Exploring a nanobody's interface with a DUF6869 protein

The target was a DUF6869 domain-containing protein from Pseudomonadota. Its binding site combined helices bearing hydrophobic and charged side chains with loops rich in aromatic residues.

Target sequence: MDSYDRWKQLGRPVGYLMECWLAAQSPDPQVKEEYGWAFMEPVDDARDNPERAWEYILFAANDPRFSGHHMGVMAAGALEDLLSHHGPAFIDLVEKEAQTNPRFAWMLGGVWKFQMSDEIWNRVQAVWNRRGWDGTPAEVL

Starting nanobody (VHH) sequence: QVQLVESGGGLVQAGGSLRLSCAASGFTSPIINMAWYRQAPGKEREWVAAIIVPFDLTKYADSVKGRFTISRDNAKNTVYLQMNSLKPEDTAVYYCYVNALGGYWGQGTQVTVSA

All structures and binding effects described here were computed, not measured. Residues are numbered sequentially along each chain, not by an antibody scheme. Each variant was made from the best design so far, called the incumbent, and compared with it.

The first change was G103V in the binder's CDR3, where glycine formed a backbone-to-backbone hydrogen bond with target W133. For G103V, predicted binding held steady, and the starting design remained the incumbent. Valine kept that bond, although the neighboring one between binder G102 and target G132 disappeared. A backbone contact can apparently survive an added side chain without benefiting from it.

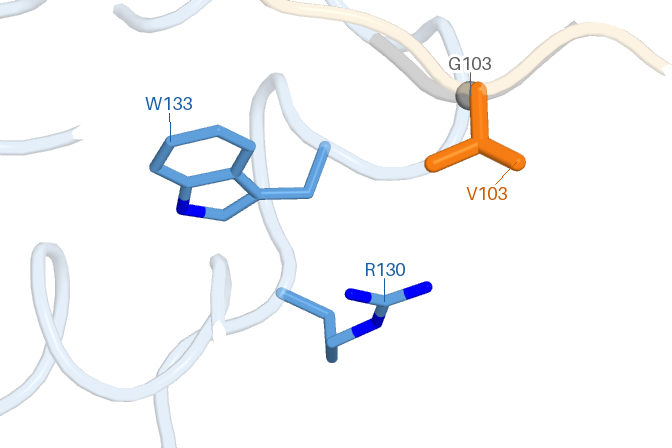
G103V near target R130 and W133, with the old side chain in gray, the new one in orange and target residues in blue. The close-ups each come from a single predicted structure, whose polar contacts are dashed; the text counts only contacts that most of the models share.

P54L replaced a CDR2 proline that rested against target F39 and V73. This change was predicted to be detrimental to binding. The variant could not be placed reliably, so contacts offered no explanation, though leucine may have been too long for the space.

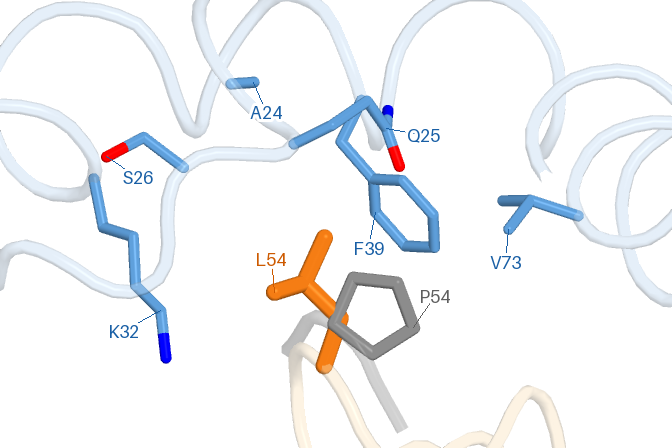
P54L with target Q25, K32, F39 and V73.

K59L altered a CDR2 lysine that formed salt bridges with target E80 and D81, hydrogen-bonded to the backbone of A76 and lay against F114. The binder with K59L was predicted to underperform the incumbent by a wide margin. Its pose was uncertain, but leucine has no charge or side-chain hydrogen bond donor, so the target's acidic patch probably lost its partner.

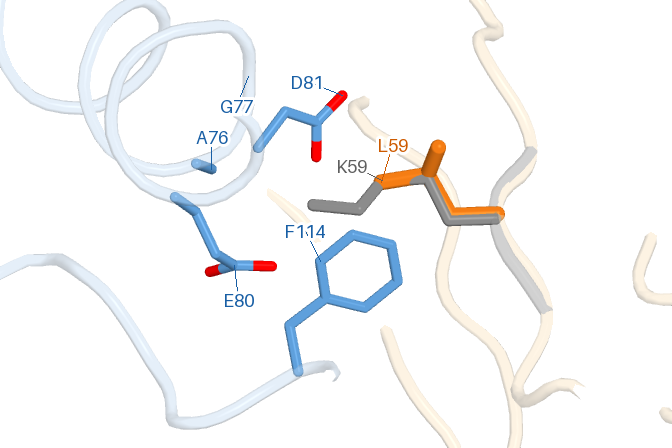
K59L laid onto the earlier design's pose, with target A76, E80, D81 and F114.

F55E changed the CDR2 phenylalanine nestled among target helix residues A24, K32, G36 and F39. Modelled association was strongly disfavored relative to the incumbent. No dependable structure emerged. Glutamate could in principle pair with target K32, but burying a charge in place of an aromatic ring likely cost more.

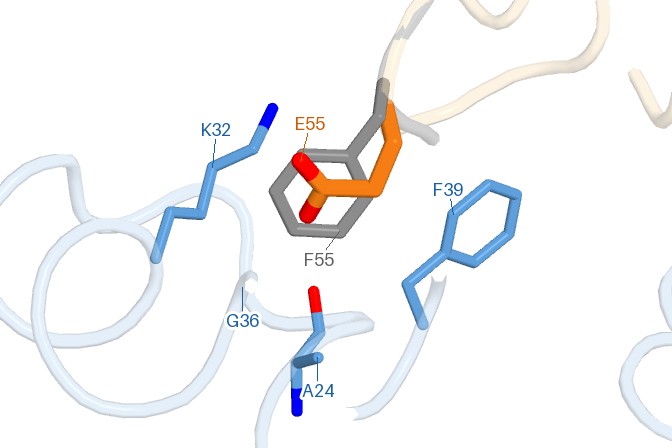
F55E among target A24, K32, G36 and F39.

F55G removed the same ring from that helical surface, leaving no side chain. In silico, affinity declined relative to the incumbent. The geometry was again unresolved, but glycine presumably gave up the ring's packing without adding the burden of a charge.

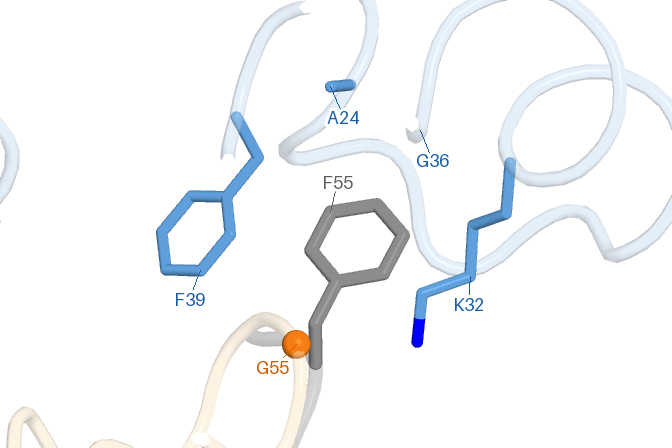
F55G beside target A24, K32, G36 and F39.

I32L exchanged isomers in CDR1, where isoleucine touched target H69, G72, V73 and W133. Against the incumbent, it was expected to lose heavily on binding. The new contacts could not be established. Since both residues are hydrophobic and equal in size, the position of the branch probably mattered.

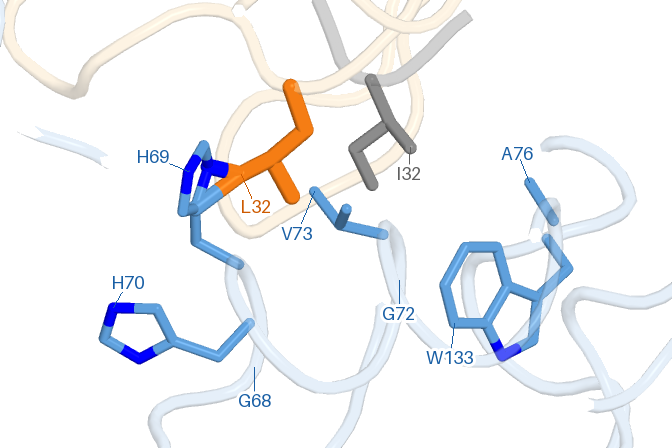
I32L with target H69, G72, V73 and W133.

L101I made the reverse exchange in CDR3, where leucine contacted target G68, W106 and W133. Predicted binding was much higher, and this variant became the incumbent. Isoleucine touched the same residues, so the contacts alone did not explain the gain. Branching nearer the backbone may have fitted the tryptophans better or steadied the loop.

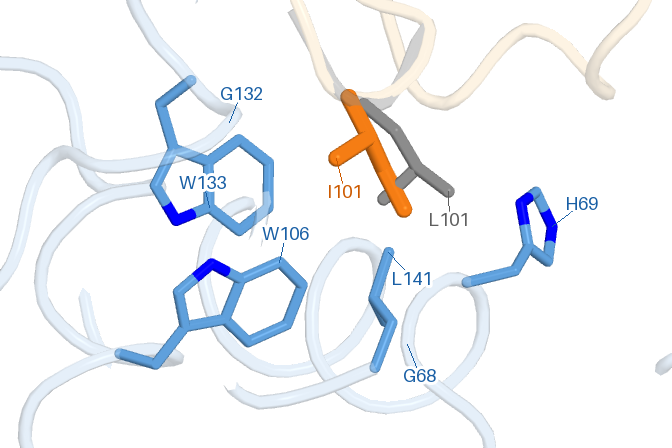
L101I near target G68, W106 and W133.

With L101I carried forward, F55L put an aliphatic side chain where the ring met target A24, K32, G36 and F39. It was predicted to be highly detrimental to binding. Leucine kept target F39 and reached V73, and binder W47 gained contact with target W112, but position 55 no longer touched A24, K32 or G36. Hydrophobicity alone seemed unable to replace the ring's reach.

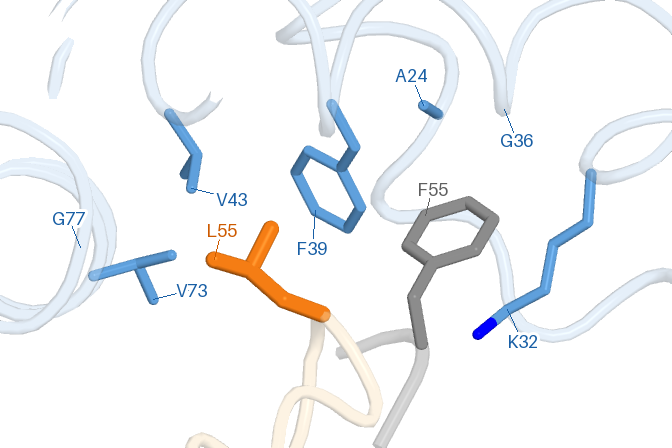
F55L with target A24, K32, G36, F39 and V73.

P30L changed a CDR1 proline that leaned on target H69. In the model, this binder underperformed the incumbent. Leucine still touched H69, leaving the cause unclear, although proline may have helped hold the loop in shape.

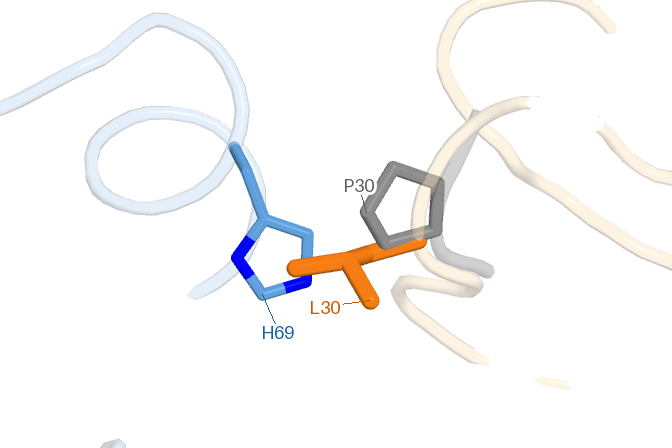
P30L beside target H69.

F55Q offered a neutral polar side chain in place of the ring against target A24, K32, G36 and F39. Computed association was strongly disfavored relative to the incumbent. Glutamine hydrogen-bonded to the A24 backbone and touched K32 and F39, while binder D56 gained a salt bridge with target K32. However, binder P54 traded target F39 and V73 for Q25. The new polar contacts apparently could not repay the lost nonpolar packing.

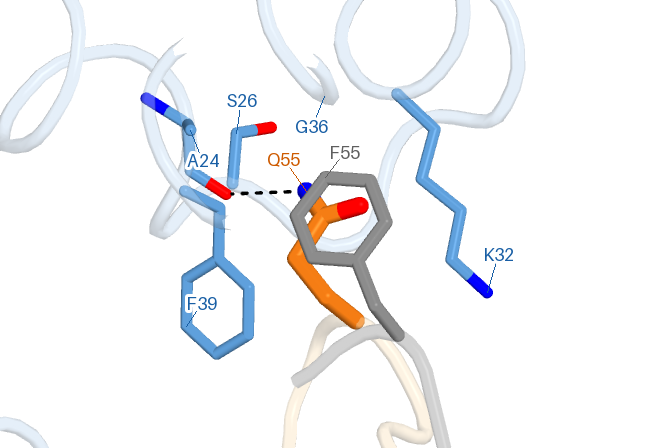
F55Q among target A24, K32, G36 and F39.

L57K introduced a charge at a CDR2 leucine that covered target F39, M40 and V43. In silico, affinity fell sharply relative to the incumbent. Lysine retained V43 and formed a salt bridge with target D81, but left F39 and M40. Covering that hydrophobic patch was probably worth more than the added ion pair.

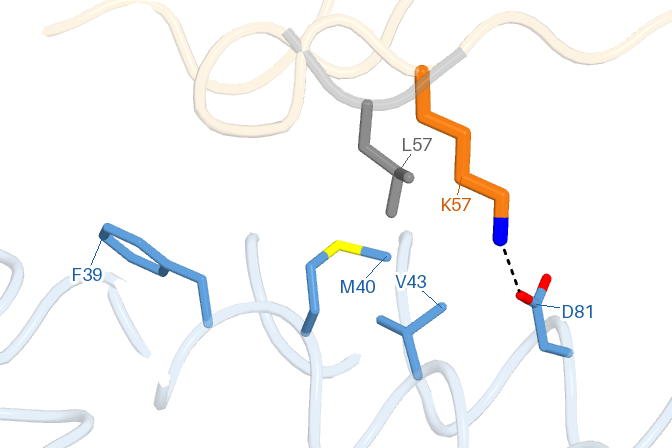
L57K with target F39, M40, V43 and D81.

P54T placed a small polar residue where the binder's proline met target F39 and V73. Against the incumbent, it was expected to lose substantially on binding. Threonine left both partners, instead touching and hydrogen-bonding to target Q25 and making a backbone hydrogen bond to K32. In CDR1, I32 lost target H69, while N33 and A35 lost target W112, suggesting that the disturbance spread across the interface.

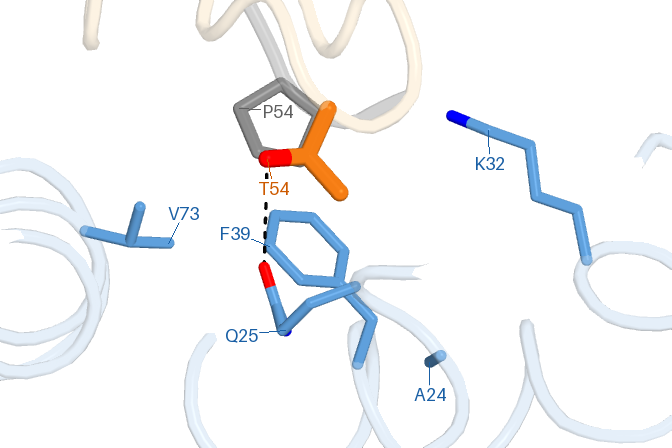
P54T near target Q25, K32, F39 and V73.

N99W put a large aromatic residue in place of a CDR3 asparagine that sat against target W133. For N99W, predicted binding was much lower than the incumbent's. The new tryptophan still touched target W133, but binder I32 lost its own contact with that residue, and binder A35 lost target W112. The bulky ring probably crowded the target's tryptophans and pushed them away from CDR1.

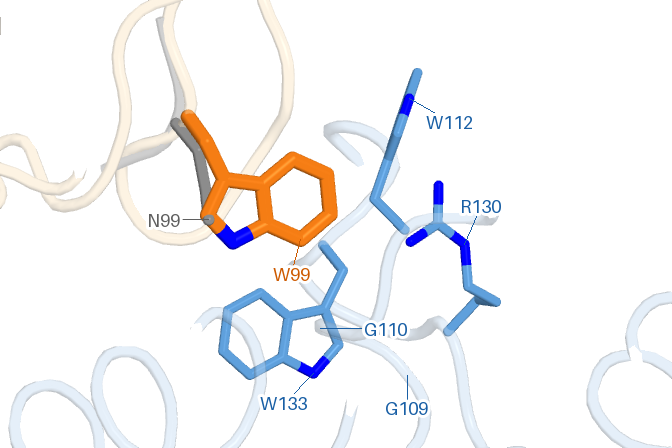
N99W near target W112, R130 and W133.

G102P replaced the CDR3 glycine whose backbone hydrogen-bonded to that of target G132. This change was predicted to be beneficial for binding, making L101I/G102P the incumbent. Proline gave up the bond and settled against target G135. Binder I101 gained target G132 and lost G68, and binder I32 lost target W133. A stiffer loop and the new packing may have outweighed those losses.

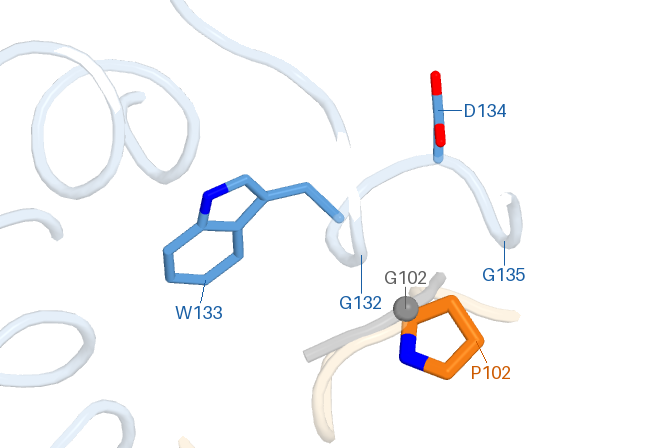
G102P alongside target G132, W133, D134 and G135.

P54T was then applied to this incumbent, in which binder P54 still contacted target F39 and V73. The variant was predicted to roughly match the incumbent, and the change was not kept. Threonine made the same contacts with target Q25 and K32 as before, but now retained F39, with no losses in CDR1. The altered CDR3 may have helped preserve the pose, illustrating how a change can depend on its background.

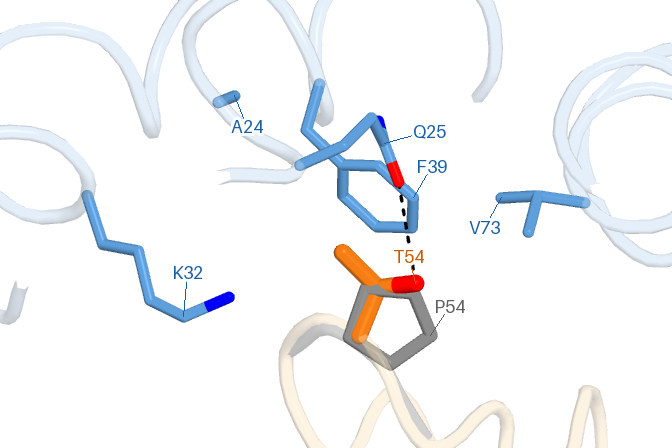
P54T with target A24, Q25, K32, F39 and V73.

N33A shortened a CDR1 asparagine lying against target W112. For the binder carrying N33A, modelled association was disfavored relative to the incumbent. Alanine still touched W112, so the contacts gave no clear reason, though the smaller side chain may have covered less of the ring.

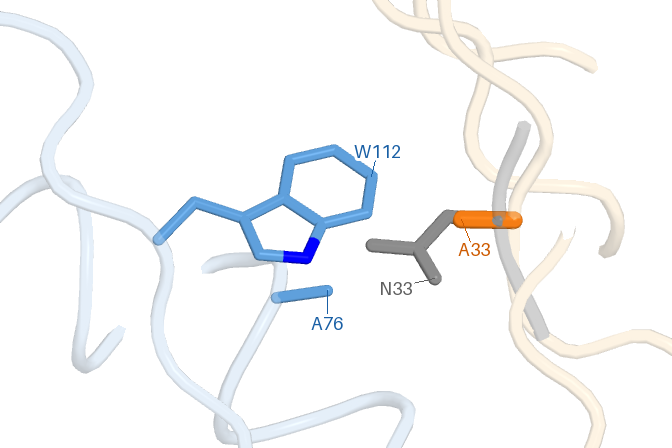
N33A near target A76 and W112.

The best design overall was L101I/G102P, with a confidently modelled interface and far better predicted binding than the starting nanobody.

Final sequence: QVQLVESGGGLVQAGGSLRLSCAASGFTSPIINMAWYRQAPGKEREWVAAIIVPFDLTKYADSVKGRFTISRDNAKNTVYLQMNSLKPEDTAVYYCYVNAIPGYWGQGTQVTVSA

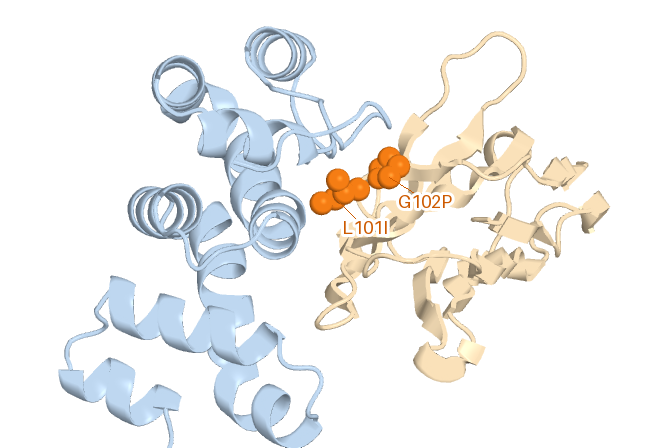
The whole final complex, with the target in pale blue, the binder in pale orange and the changed side chains, I101 and P102, as orange spheres.

Against this target, the predictions favored a CDR2 with an aromatic F55 on the helical surface, a hydrophobic L57 over target F39, M40 and V43, and a positive K59 facing target E80 and D81. Proline was the safest residue at binder position 54, where threonine was tolerated only alongside G102P. In CDR1, P30, the beta-branched I32 and N33 were each preferred to the alternative tried. The predicted gains came from CDR3, with isoleucine at 101 against target W106 and W133 and proline at 102 against target G135, while G103 kept its backbone bond to target W133.

The predictions argued against removing the ring at binder position 55, neutralizing position 59, placing a bulky tryptophan at 99, or trading hydrophobic packing at 55 or 57 for a hydrogen bond or salt bridge. They also warned against treating leucine and isoleucine as interchangeable, since isoleucine was strongly favored at both 32 and 101.